The target was a gene transfer agent family protein from Hyphomicrobiales.

Target sequence: MANKNRGEVSFEASGKMWTMKVGTSAMCEIEAATGKSIAEVGQALGDQKTATITLLRAVFWGALQDQHEGTTLKEAGSLMDEVGVQRVGELIGEAFQLAFPQKTAGASDPRKATAA

Starting nanobody, numbered sequentially along the chain: EVQLLESGGGEVQPGGSLRLSCAASGFTLGDYAMSWYRQAPGKQREWVSTIFNPLISMYAESVKGRFTISRDNAKNTLYLQMSSLRAEDTAVYYCAKLKSPSLFGANNEEQVDYWGQGTLVTVKP

A model of the two together, with the target as the first chain:
């Protein structure tokens, strides 16, 4: 049972509930597995040239470590096969959205060009 | 020059569905992250959804499970399929092209490069 207020995202696979969280442990594991900083991972995931299946698996795997320590990259790949790569992409996006507060109060100050 | 032209807005009953389209010109839509925003009367414009690539999309919590963002690269067109519409979904909906593909700041208006003109969606009381 995932709690979005705690940055958790859940899905069902193989008759079991799985919970993802991009917390500190996940970020460390992802950085180690990819050789990229977490900021670089966020960039790479959004760019279709660099959002490879290998990257998705590493991120998905890392997000599982918080509550499912011991899940291997091979097992994460098998879960991706079962759940579907598109669904995994959605789960990754949601986990990042919850982990990194993306809402800013910085409403752009639209140019209210008052003719002088 | 970049242009974004929304269409598909209209009046709909609660629980109904609409599909919004955003025809893009002046750039290849599939090379960029693309978003939908909406603005209800008297309220701040709010983020609805972003598609980064065929695998990764994000949704505002208020629309998750009801709205689906997609695109057709052959038609250079972005879509928003809206279902289970509610009165609070009434707004002008804007298509937006983002400056950066980064997942960080995806719902931040400062990341918007170009806006469309908007299309009105009205969900009747």
């Amino acid at each position: 049972m995932a709690n979005k207020n705690r940055g958790e995202v859940s899905f069902e696979a193989s008759g079991k509930m799985w919970t993802m969280k991009v917390g500190t442990s996940a970020m460390c594991e992802i950085e180690a597995a990819t050789g990229k900083s977490i900021a670089e991972v966020g960039q790479a995931l959004g760019d279709q040239k660099t959002a490879t299946i290998t990257l998705l698996r590493a991120v998905f795997w890392g997000a599982l470590q918080d509550q499912h320590e011991g899940t291997t990259l091979k097992e994460a790949g098998s879960l991706m096969d079962e759940v579907g790569v598109q669904r995994v992409g959605e789960l990754i996006g949601e986990a990042f959205q919850l982990a990194f507060p993306q809402k800013t109060a910085g409403a752009s100050d639209p140019r209210k060009a008052t003719a002088a | 020059e970049v242009q974004l032209l929304e269409s598909g807005g209209g009046e709909v009953q609660p629980g109904g569905s609409l599909r919004l389209s955003c025809a893009a010109s002046g750039f290849t839509l599939g090379d960029y992250a693309m978003s939908w925003y909406r603005q209800a009367p008297g309220k701040q414009r709010e983020w609805v959804s972003t598609i980064f690539n065929p695998l990764i999309s994000m949704y505002a919590e208020s629309v998750k499970g009801r709205f689906t963002i997609s695109r057709d690269n052959a038609k250079n067109t972005l879509y928003l399929q809206m279902s289970s519409l509610r009165a609070e979904d009434t707004a002008v909906y804007y298509c937006a092209k983002l400056k950066s593909p980064s997942l960080f700041g995806a719902n931040n208006e400062e990341q918007v490069d170009y806006w469309g003109q908007g299309t009105l969606v009205t969900v009747k009381p």

All structures and binding effects described here were predicted by computation, and none was measured.

## Mutant 1

With Y59T, P101H and L103R swapped in, the nanobody was predicted to bind far more weakly than the starting design, which served as the reference. Binder L103 had rested against target G42, L45 and F96, a nonpolar patch probably ill suited to arginine. The mutant could not be placed reliably, however, so its contacts were unknown.

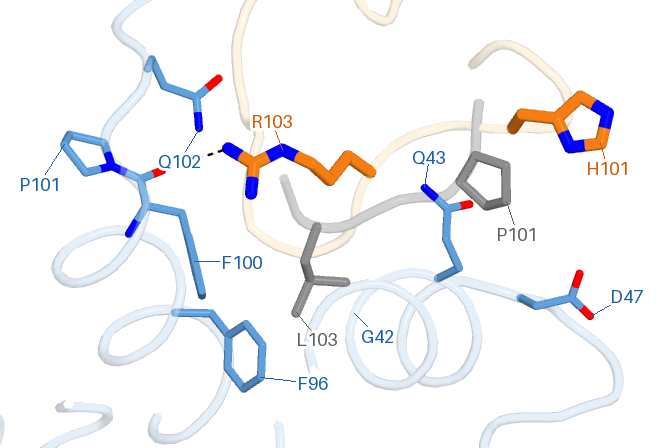
Binder changes L103R and P101H near target G42, Q43, D47 and F96, with old side chains in gray, new ones in orange and target residues in blue. The close-ups each come from a single predicted structure, whose polar contacts are dashed; the discussion ignores those that don't recur across predictions.

## Mutant 2

When F52S and S102H were modeled, the complex was greatly destabilized. In the reference, binder F52 covered target G46, and binder S102 lay against target Q43. Glycine leaves the helix backbone exposed, and serine may have been too small to cover it as the ring had, although no dependable pose emerged to support this.

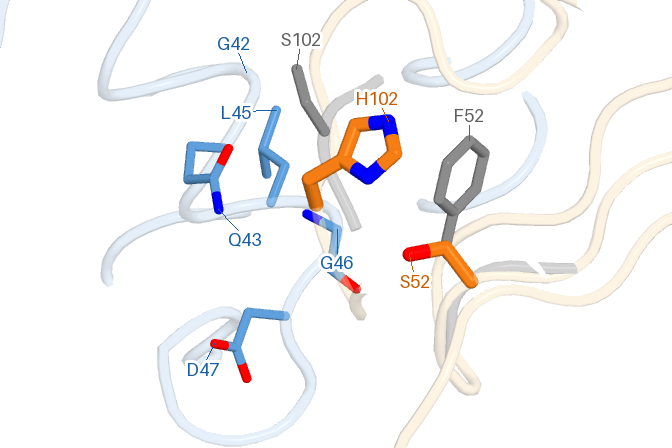
F52S and S102H, superimposed on the reference pose, near target G42, Q43, L45, G46 and D47.

## Mutant 3

Versus the reference, the P54V and P101N mutant was predicted to be the stronger binder. Binder V54 kept the backbone hydrogen bond to target Q86 and added one to Q48, perhaps because valine has the backbone NH that proline lacks. Binder N101 retained target G46 and D47 but left Q43, which gained a hydrogen bond with the backbone of binder S102. Both changes entered the reference.

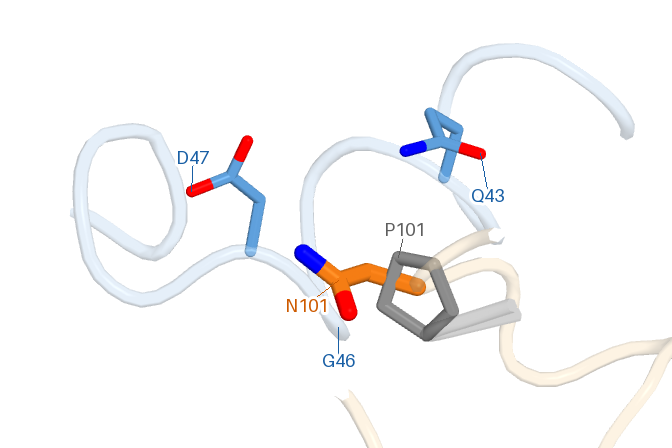
P101N beside target Q43, G46 and D47.

## Mutant 4

The computed reading of S102T, L103S and N107L was a large loss in affinity. The pose moved, and all three new residues only grazed the target. Binder L103 had provided a backbone hydrogen bond to target G42 and packing against L45 and F96, which small, polar serine did not reproduce. Binder F104 took over the G42 and L45 contacts, apparently without making up the loss.

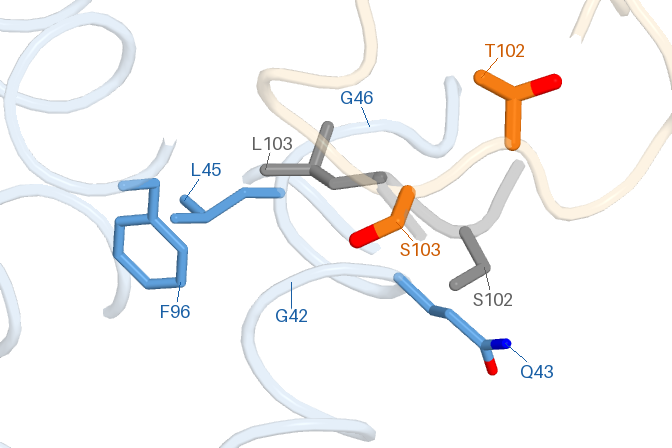
L103S and S102T with target G42, Q43, L45, G46 and F96.

## Mutant 5

Predicted binding strength for N101R with L103D was far lower than for the reference. No reliable complex was obtained, but aspartate would have brought a charge to target L45 and F96, where leucine had packed. Every replacement of binder L103 had thus accompanied a large loss, suggesting a need for a hydrophobic side chain, though none was tested alone.

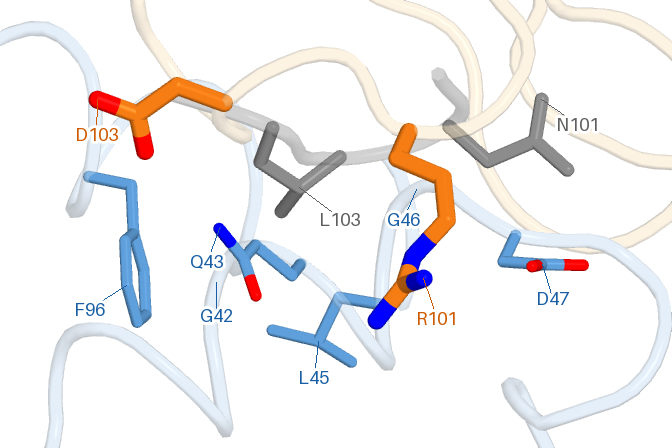
L103D and N101R near target L45, G46, D47 and F96.

## Mutant 6

For M58Q and A106P, the prediction was better binding. Binder Q58 preserved methionine's packing against target G93 and Q97, and its amide added a hydrogen bond to the G93 backbone. Binder P106 reached target F100, whereas alanine had made no lasting contact. Either gain might have outweighed the contacts lost at target G42 and Q43, and both changes were carried forward.

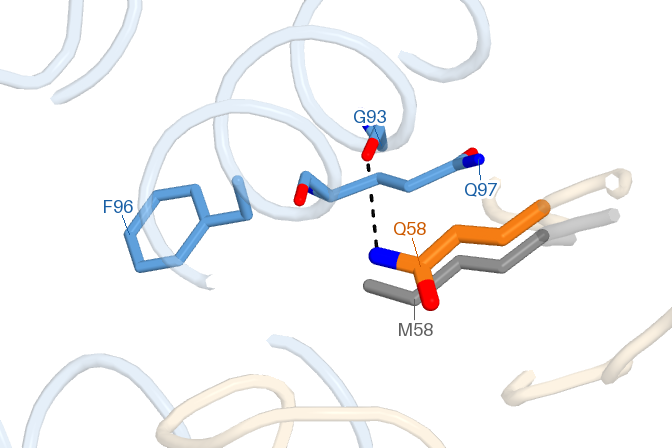
M58Q beside target G93, F96 and Q97.

## Mutant 7

Introducing I56L, S57T and N107H left a far weaker predicted binder. Binder L56 kept target L45 and G89 and added I92, while binder T57 remained peripheral. Binder H107 lost the backbone hydrogen bond to target Q102, and binder N101 parted from target D47. These losses may have contributed, but a poor fit of the other new side chains could not be excluded.

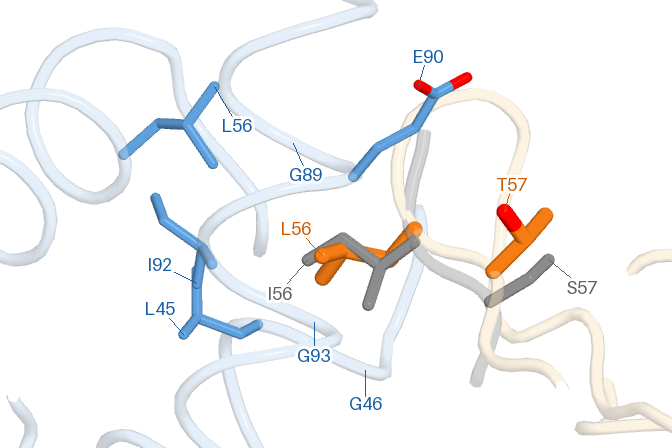
I56L and S57T with target L45, G89, E90, I92 and G93.

## Mutant 8

Modeling Q58N with P106A strongly destabilized the complex. Asparagine is one methylene shorter than glutamine, and binder N58 merely brushed target G93, E94 and Q97, apparently unable to reach its former hydrogen bond. Binder A106 gave up target F100. The pose also shifted, and binder L55 lost its packing and Y59 its backbone bond to target Q97.

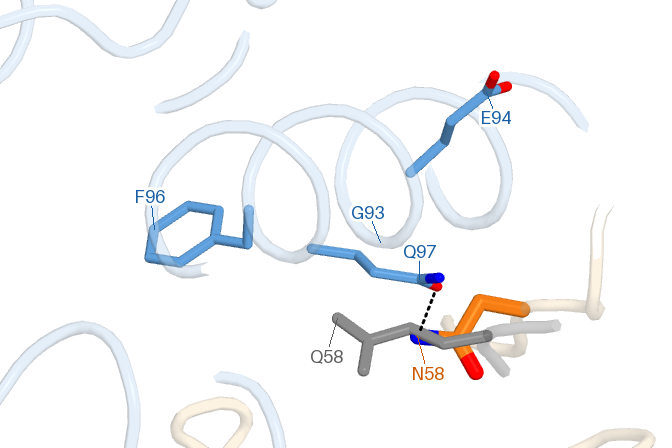
Q58N near target G93, E94, F96 and Q97.

## Mutant 9

Against the reference, the V54P and N107G mutant was expected to be much the weaker binder. The contacts did not explain this. Binder P54 still touched target Q48 and gained a backbone bond to Q86, while binder G107 kept its backbone bond to target Q102. Glycine might have made the loop more costly to order.

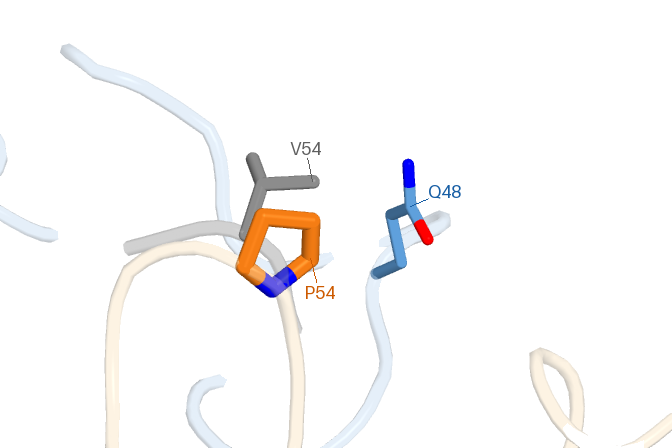
V54P beside target Q48.

## Mutant 10

For L55F and N107G, the model pointed to a loss in affinity. Binder L55 had lain against target V85 and Q86, whereas the larger phenylalanine kept V85, left Q86 and reached target I53 and L56. Binder G107 this time lost the bond to target Q102. The wider hydrophobic contact thus brought no net benefit alongside the glycine.

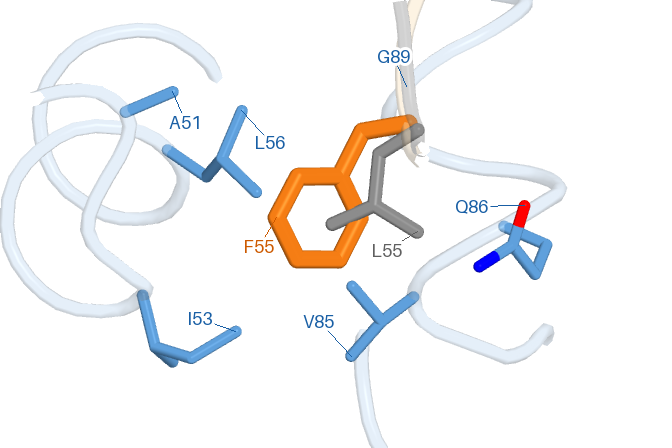
L55F among target I53, L56, V85 and Q86.

## Mutant 11

Computed binding strength for L55F with Q58R fell far below that of the reference. Binder F55 spread over target A51, I53, L56 and V85, again leaving Q86. Binder R58 reproduced glutamine's contacts with target G93 and Q97, but neighboring binder Y59 lost its backbone bond to Q97. Two bulkier side chains may have strained the fit, although the contacts scarcely explained so large a decline.

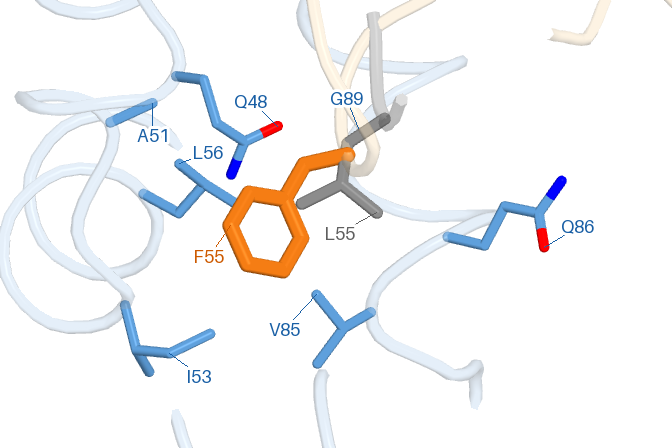
L55F with target A51, I53, L56, V85 and Q86.

## Mutant 12

The predicted verdict on V54P and Q58M, both returns to starting residues, was worse binding. Binder P54 only skimmed target Q48. Binder M58 still lay against target G93 and Q97 but lacked the amide that had bonded to the G93 backbone, and binder N107 lost its bond to target Q102. This supported the value of V54, Q58 or both.

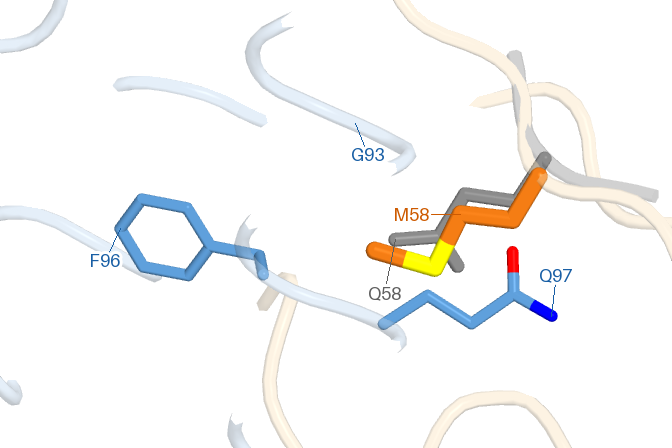
Q58M beside target G93, F96 and Q97.

## Mutant 13

With Y59R, F104L and N108R swapped in, the nanobody became a stronger predicted binder. Binder R108 packed against target Q102 and formed a backbone hydrogen bond to it, where asparagine had hardly made contact. Binder L104 kept target I38, A39 and F100 and also met F96, so this hydrophobic patch apparently did not require a ring. Binder R59 preserved the backbone bond to target Q97, and binder V54 regained its bond to target Q48. All three changes joined the reference, their separate contributions unresolved.

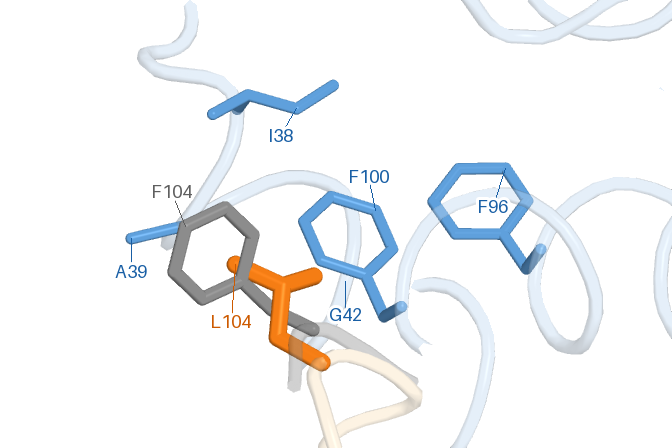
F104L among target I38, A39, G42, F96 and F100.

## Mutant 14

When L55H and Q58N were modeled, the complex was markedly destabilized. Binder H55 exchanged target Q86 for target L56 while keeping V85, placing a polar ring on a nonpolar surface. Binder N58 still touched target G93 but lost the hydrogen bond and the Q97 contact, again suggesting that asparagine was too short.

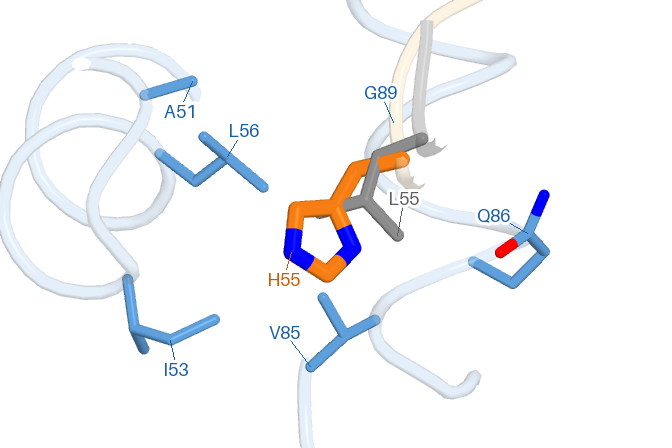
L55H near target I53, L56, V85 and Q86.

## Mutant 15

Relative to the reference, the N53V and L55F mutant was predicted to bind far more weakly. Binder N53 had hydrogen-bonded to the backbone of target L45, whereas valine, with no polar side-chain group, only rested against target G46, D47 and Q48. Binder V54 also lost its bond to target Q48, while binder F55 kept leucine's partners. The missing bonds were a plausible cause, although every mutant containing L55F had fared poorly.

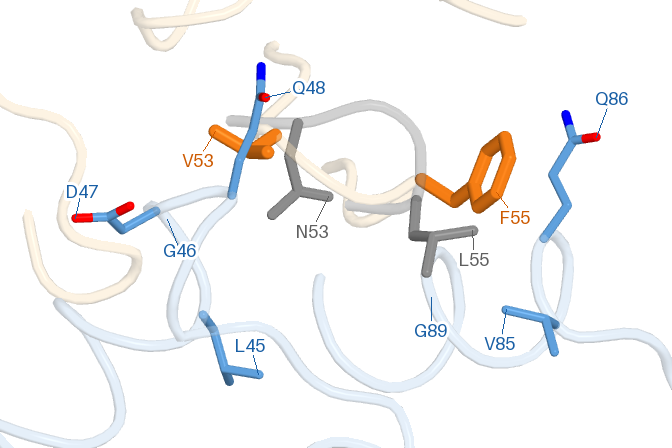
N53V and L55F with target L45, G46, Q48, V85 and Q86.

## The final design and the target's preferences

The best design was mutant 13, which carried P54V, M58Q, Y59R, P101N, F104L, A106P and N108R. It had a confidently modeled interface and was predicted to bind far better than the starting nanobody.

Final sequence: EVQLLESGGGEVQPGGSLRLSCAASGFTLGDYAMSWYRQAPGKQREWVSTIFNVLISQRAESVKGRFTISRDNAKNTLYLQMSSLRAEDTAVYYCAKLKSNSLLGPNREEQVDYWGQGTLVTVKP

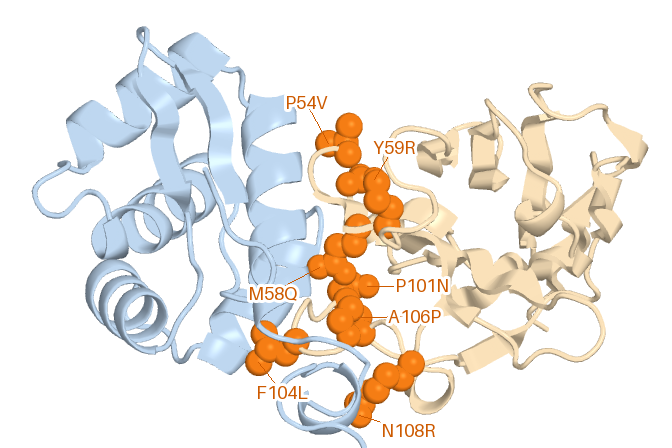
The final complex, with the target in pale blue, the binder in pale orange and side chains differing from the start as orange spheres.

The predictions favored medium-sized aliphatic side chains against the target's helices. In CDR3, binder L103 covered target L45 and F96, and binder L104 covered I38, A39, F96 and F100. In CDR2, binder L55 met target V85 and Q86, and binder I56 met L45 and G89, while the ring of binder F52 lay over target G46.

Around this core, they favored amides able to reach the target backbone, with binder N53 bonding to L45 and binder Q58 to G93. The binder's own backbone added bonds from V54 to target Q48 and Q86, from R59 to Q97, and from N107 and R108 to Q102. Framework E61 and K64 formed salt bridges with target K4 and E94, respectively, but were never varied.

The predictions disfavored binders with charged or small polar residues at 103, rings at 55, serine at 52, valine at 53, the shorter amide at 58 or a replacement for N107. Because changes always came in groups, these preferences remained inferences. Overall, the favored designs kept the hydrophobic core and gained hydrogen bonds around it, whereas extra hydrophobic contact did not reliably improve predicted binding.